The target is a bacterial protein annotated as containing the DNA-binding domain of a methylated-DNA-[protein]-cysteine S-methyltransferase. The site is a patch of helices and adjoining loops, and the binder is an antibody Fv.

Target sequence: MHFIDPQDRSQPFHQRVFAAVCQVPAGYVATYGDIGSVLGSPRLARQIGWALSSLAPELHPEHQTIPWHRIINAQGAISYRGDLERAEKQLQRLEAEGVLFDEHGFCDLRRHRWSFVDQIDQVPIKQPDR

Starting binder: VH: QVQLQHSGGGLEQPGGSLRISCAASGFTGRFFAMSWVRQAPGKGLQWVSTIRDFLGSIHYADSVRGRFTVSRDTSKNMVYLQMNSLRVEDTALYYCVKDPANTDFWGQGTLVTVSS VL: DIQMTQSPATLSVSPGETVTLSCRASQSVESLVAWYRHKAGQAPMILVSGASILASGAPARFSGSGYGTEFTLTITSLQSEDFAVYYCLQTYNLTRTFGQGTKVEVK

Binder residues are marked HC (heavy chain) or LC (light chain) and numbered sequentially along each chain, not by an antibody scheme. Unmarked residues belong to the target. All structures and binding effects are predictions from modelled interfaces, not measurements. Each design is built on and compared with the reference, the best binder so far.

## Design 1: HC position 33

Problem: What does HC A33P do in CDR-H1?

Solution: Predicted affinity rises, and this becomes the reference. HC Ala33 has no steady contact, and proline only grazes Glu95. HC Pro100 gains packing on Glu95 and LC Glu30 on Gln64, while HC Ser57 leaves Leu84. With so little direct contact, proline may help by stiffening the loop.

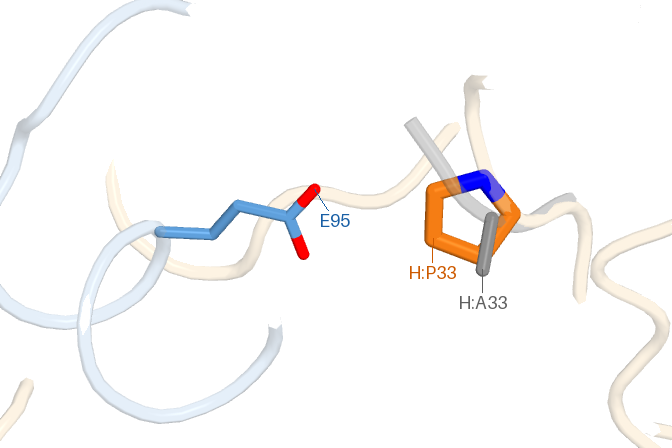
HC A33P beside Glu95, with the old side chain gray, the new one orange and target residues blue. These views use one predicted model apiece and draw its polar contacts as dashes; the text counts only contacts that most of the models share.

## Design 2: LC position 93

Problem: How does LC N93D in CDR-L3 fare?

Solution: The swap is predicted to be harmless, but brings no gain and is not kept. Unlike the asparagine, LC Asp93 makes a backbone hydrogen bond to Gln92, and LC Thr91 adds contacts there. However, LC Glu30 loses its Arg93 salt bridge and Gln64 packing, so the changes may cancel.

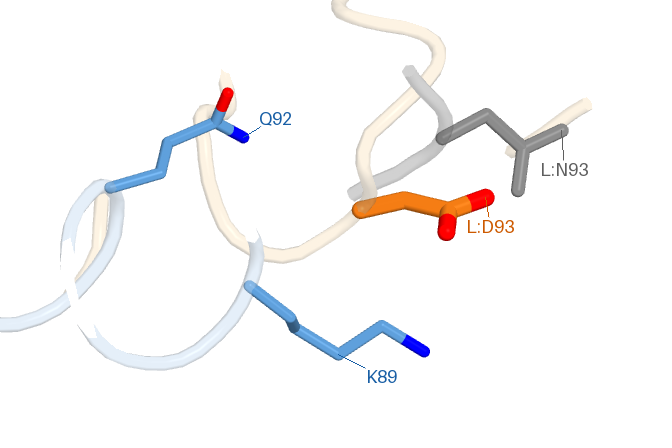
LC N93D near Lys89 and Gln92.

## Design 3: Swaps in both chains

Problem: What follows from HC G29Y + P33F + F54I with LC L94Y?

Solution: Predicted affinity falls sharply, and the reference stands. Beforehand, HC Gly29 and HC Pro33 skim Glu103 and Glu95, HC Phe54 rests on Tyr80, and LC Leu94 lies against Glu85, Glu88 and Lys89. Afterwards, no reliable pose emerges. The new rings may crowd the interface, but no single swap can be blamed.

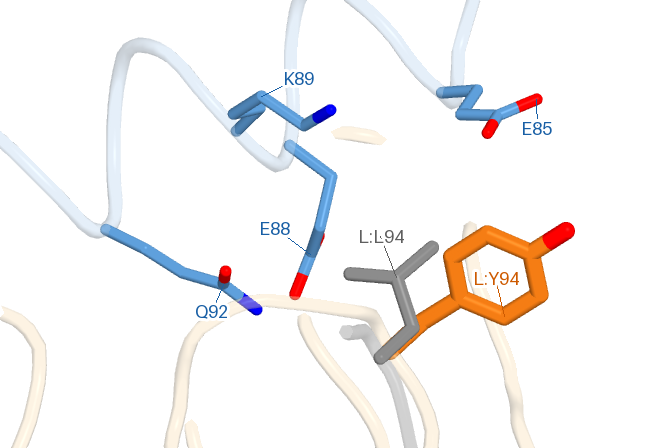
LC L94Y with Glu85, Glu88, Lys89 and Gln92.

## Design 4: HC position 52

Problem: What happens with HC R52Y in CDR-H2?

Solution: It is predicted to be very harmful and is dropped. HC Arg52 packs against Glu88 and Leu91 and forms salt bridges with Glu88 and Glu95. With tyrosine, the complex cannot be modelled confidently. A neutral ring probably cannot replace a long, positive side chain between these acids.

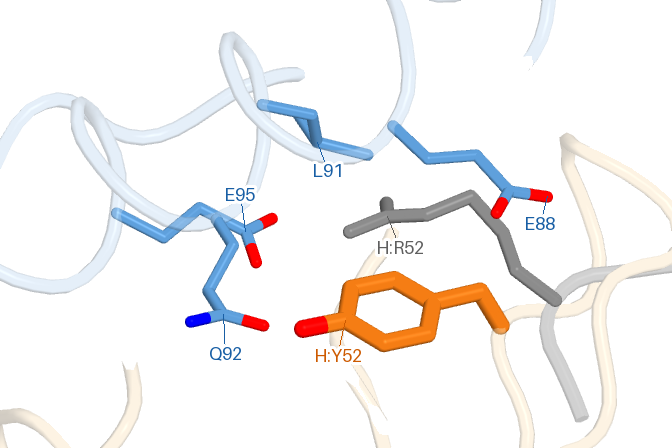
HC R52Y with Glu88, Leu91, Gln92 and Glu95.

## Design 5: LC position 32

Problem: What is the effect of LC L32F in CDR-L1?

Solution: This swap is predicted to be helpful and joins the reference. Leucine packs on Arg93, while phenylalanine also reaches Glu97. Hydrogen bonds to Gln92 appear from LC Arg96 and the backbones of LC Thr91 and LC Asn93. The broader ring seems to cover the helix better and settle CDR-L3.

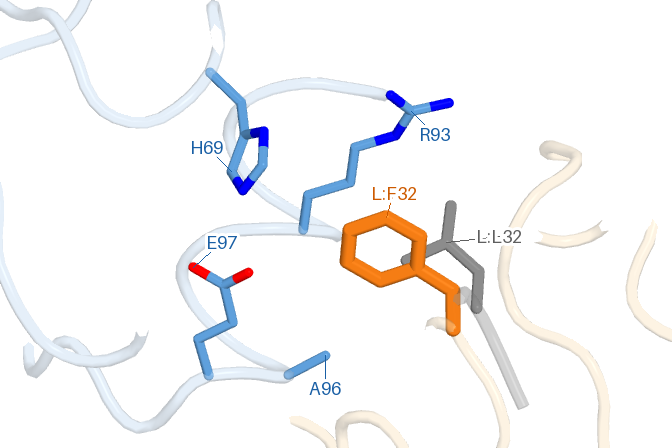
LC L32F with His69, Arg93, Ala96 and Glu97.

## Design 6: LC position 53

Problem: How does LC I53Q in CDR-L2 compare?

Solution: Predicted affinity falls steeply, so isoleucine stays. Glutamine trades packing on Glu97 for a hydrogen bond to the Ala96 backbone. LC Phe32 also leaves Glu97, LC Ser28 and LC Glu30 lose Gln64, and HC Asp99 comes near the like-charged Glu95. Nonpolar packing appears to matter more here than the new bond.

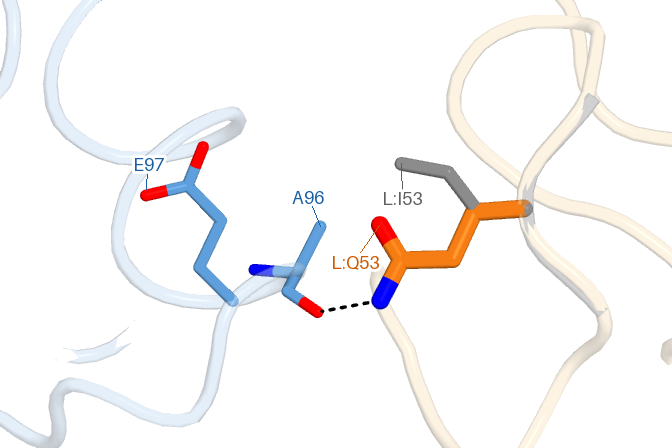
LC I53Q near Ala96 and Glu97, with the old binder laid onto the new pose.

## Design 7: LC position 30

Problem: What does shortening a CDR-L1 acid with LC E30D do?

Solution: Predicted affinity rises, giving a new reference. Glutamate packs on Gln64 and forms a salt bridge with Arg93, whereas aspartate hydrogen-bonds to Gln64. LC Ser28 gains a backbone bond to Gln64, and LC Tyr92 gains Gln64 packing and a backbone bond to Arg93. This network apparently outweighs the lost salt bridge.

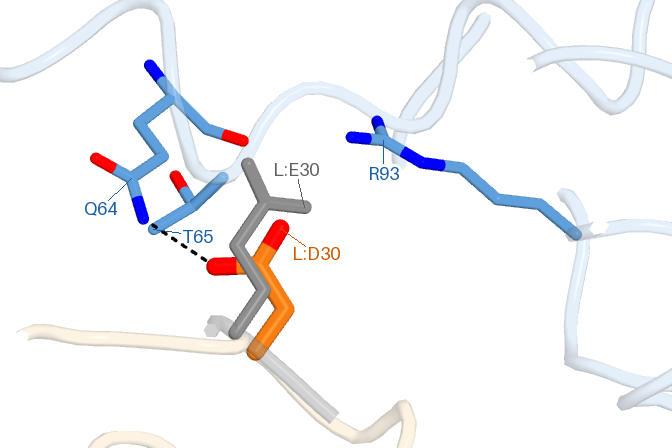
LC E30D with Gln64, Thr65 and Arg93.

## Design 8: Swaps in both chains

Problem: What follows from HC F32H + S57T with LC S31N + I53L?

Solution: The set is predicted to be helpful, and all of it enters the reference. HC His32 gives up phenylalanine's packing on Glu103 and only brushes Glu95 and Phe101. HC Thr57 keeps serine's hydrogen bond and packing with Glu88, and adds Leu84, plausibly through its methyl group. LC Asn31 hydrogen-bonds to Glu97, which serine hardly reaches, and LC Leu53 preserves the packing there. No swap can be credited individually.

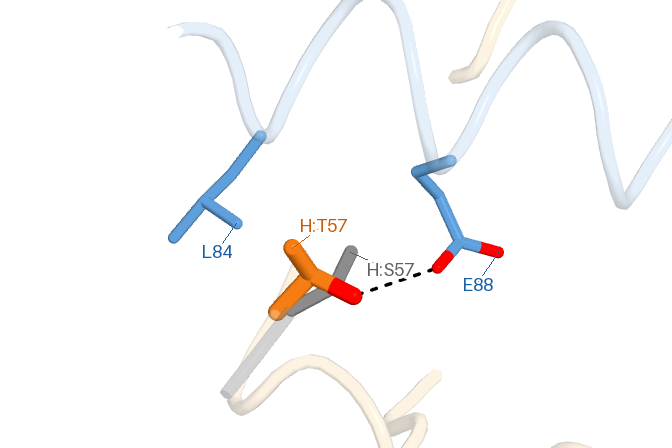
HC S57T beside Leu84 and Glu88.

## Design 9: HC position 99

Problem: What does reversing a CDR-H3 charge with HC D99R do?

Solution: Predicted affinity falls a long way, and the swap is discarded. Neither side chain contacts the target steadily, yet the pose shifts. HC Phe31 leaves Leu91 and Gly105, and HC Arg52 loses packing on Glu88. Direct contacts do not explain this; the aspartate may support the loop's shape.

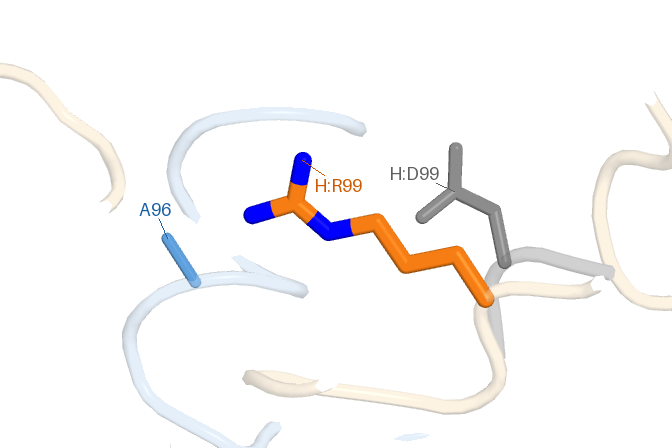
HC D99R near Ala96.

## Design 10: LC position 92

Problem: How does LC Y92F in CDR-L3 fare?

Solution: Predicted affinity is essentially unchanged, and tyrosine stays. Phenylalanine loses the hydrogen bond to Gln64 but retains packing on Gln64 and Arg93, along with the backbone bond to Arg93. The hydroxyl therefore looks dispensable.

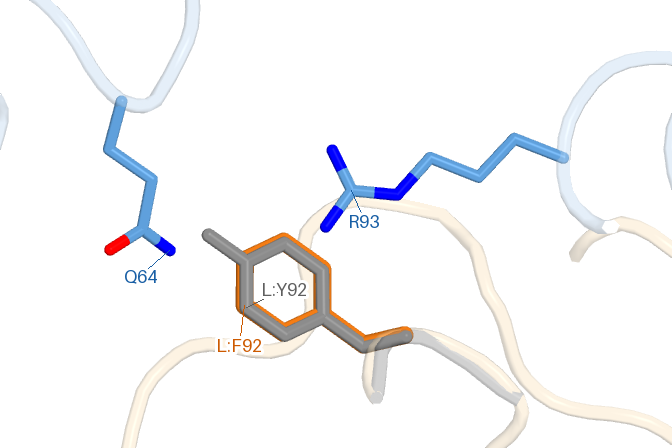
LC Y92F beside Gln64 and Arg93.

## Design 11: LC position 96

Problem: What happens with LC R96F in CDR-L3?

Solution: The prediction is strongly harmful, so arginine remains. LC Arg96 hydrogen-bonds to Gln92, which phenylalanine's ring cannot do, and the ring finds no lasting contact. The pose moves, LC Ser28 and LC Asp30 lose bonds to Gln64, and HC Thr57 leaves Leu84. The arginine probably helps orient the binder.

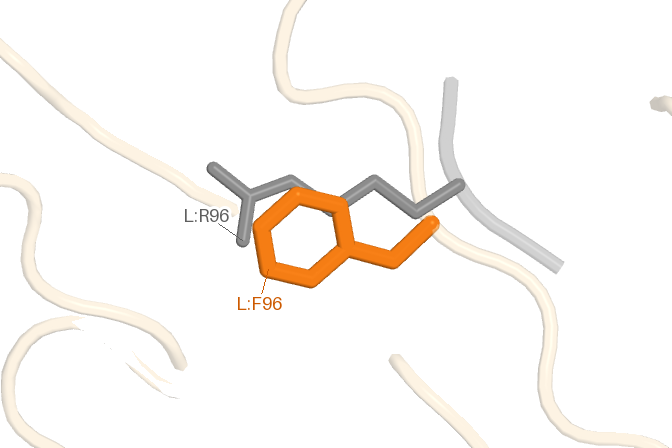
LC R96F, with the old binder laid onto the new pose and no target residue close enough to draw.

## Design 12: Swaps in both chains

Problem: What follows from HC P33L + R52L + L55I with LC N93D?

Solution: Predicted affinity falls heavily, and none is kept. In the reference, HC Pro33 grazes Glu95, HC Arg52 bridges Glu88 and Glu95, HC Leu55 nestles against Tyr80, Ala87, Glu88 and Leu91, and the LC Asn93 backbone bonds to Gln92. The variant has no dependable pose. Given Design 4, losing the arginine is a likely contributor, though its effect is not isolated here.

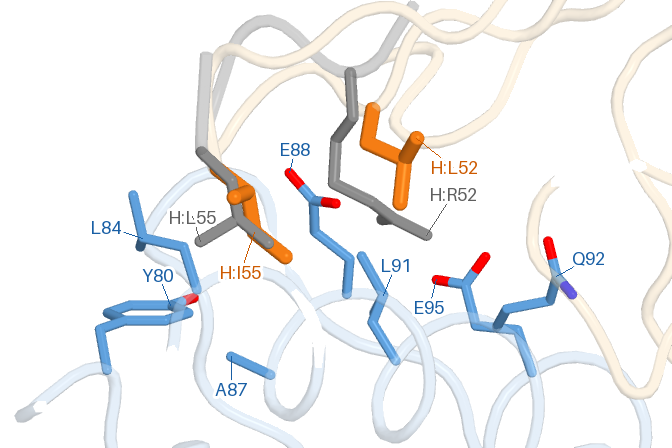
HC L55I + R52L with Tyr80, Leu84, Ala87, Glu88, Leu91, Gln92 and Glu95.

## Design 13: LC position 50

Problem: What is the effect of LC G50Y in CDR-L2?

Solution: This is predicted to be very harmful, and glycine stays. LC Gly50 makes a backbone-to-backbone hydrogen bond with Ala96. Tyrosine instead packs on and hydrogen-bonds to Arg93, but the pose shifts, costing HC Arg52 its packing on Glu88 and HC Thr57 its hold there. Glycine probably permits a close approach that a bulky ring prevents.

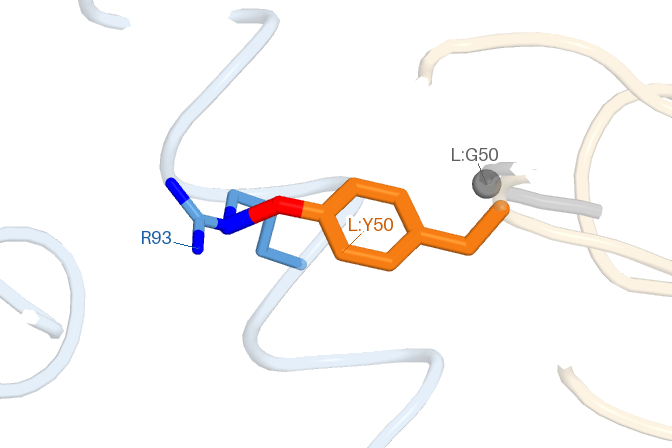
LC G50Y near Arg93, with the old binder laid onto the new pose.

## Design 14: HC position 28

Problem: How does HC T28L in CDR-H1 compare?

Solution: Predicted affinity holds level, and the reference is unchanged. Threonine only just reaches Glu103, and leucine makes no steady contact. HC Arg30, HC Phe31 and HC His32 gain hydrogen bonds to Glu103, while HC Phe54 leaves Gly105. The position seems peripheral.

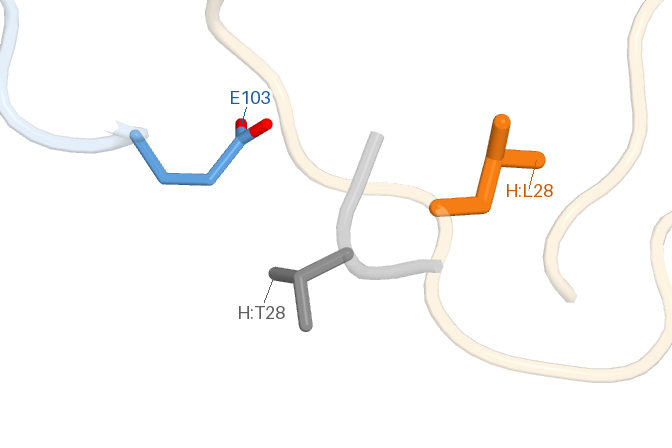
HC T28L near Glu103.

## What the target wants

Design 8 is the overall best, with a confidently modelled interface and predicted affinity far above the start. It carries HC F32H + A33P + S57T and LC E30D + S31N + L32F + I53L.

Final binder: VH: QVQLQHSGGGLEQPGGSLRISCAASGFTGRFHPMSWVRQAPGKGLQWVSTIRDFLGTIHYADSVRGRFTVSRDTSKNMVYLQMNSLRVEDTALYYCVKDPANTDFWGQGTLVTVSS VL: DIQMTQSPATLSVSPGETVTLSCRASQSVDNFVAWYRHKAGQAPMILVSGASLLASGAPARFSGSGYGTEFTLTITSLQSEDFAVYYCLQTYNLTRTFGQGTKVEVK

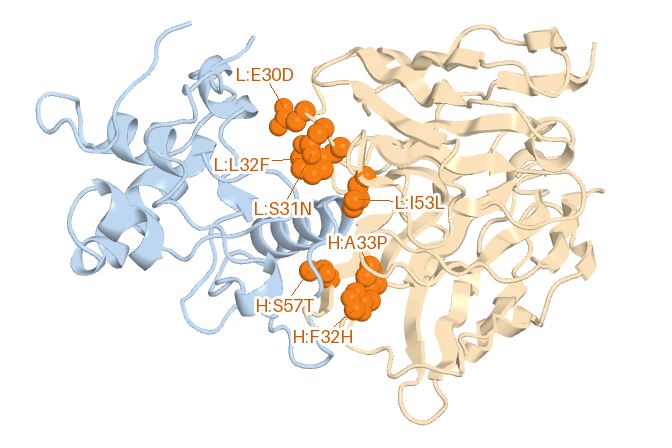
The final complex, with the target pale blue, the binder pale orange and side chains that differ from the start as orange spheres.

The predictions favor a long positive side chain at HC 52, pairing with Glu88 and Glu95. Around it, HC Phe31, HC Phe54 and HC Leu55 supply nonpolar packing on Tyr80, Leu91 and the loop from Phe101 to Gly105, while HC Thr57 and LC Leu94 flank Glu88. Proline suits HC 33.

On the light chain, they favor a short acid at LC 30 for Gln64, aromatic rings at LC 32 and LC 92 against Arg93, and aliphatic packing from LC 53 on Glu97. LC Arg96 and the CDR-L3 backbone provide hydrogen bonds to Gln92, and LC Gly50 meets the Ala96 backbone.

They argue against removing the charge at HC 52, reversing it at HC 99, placing glutamine at LC 53, or putting a ring at LC 50 or LC 96. A new contact is not expected to improve binding if it displaces the surrounding ones.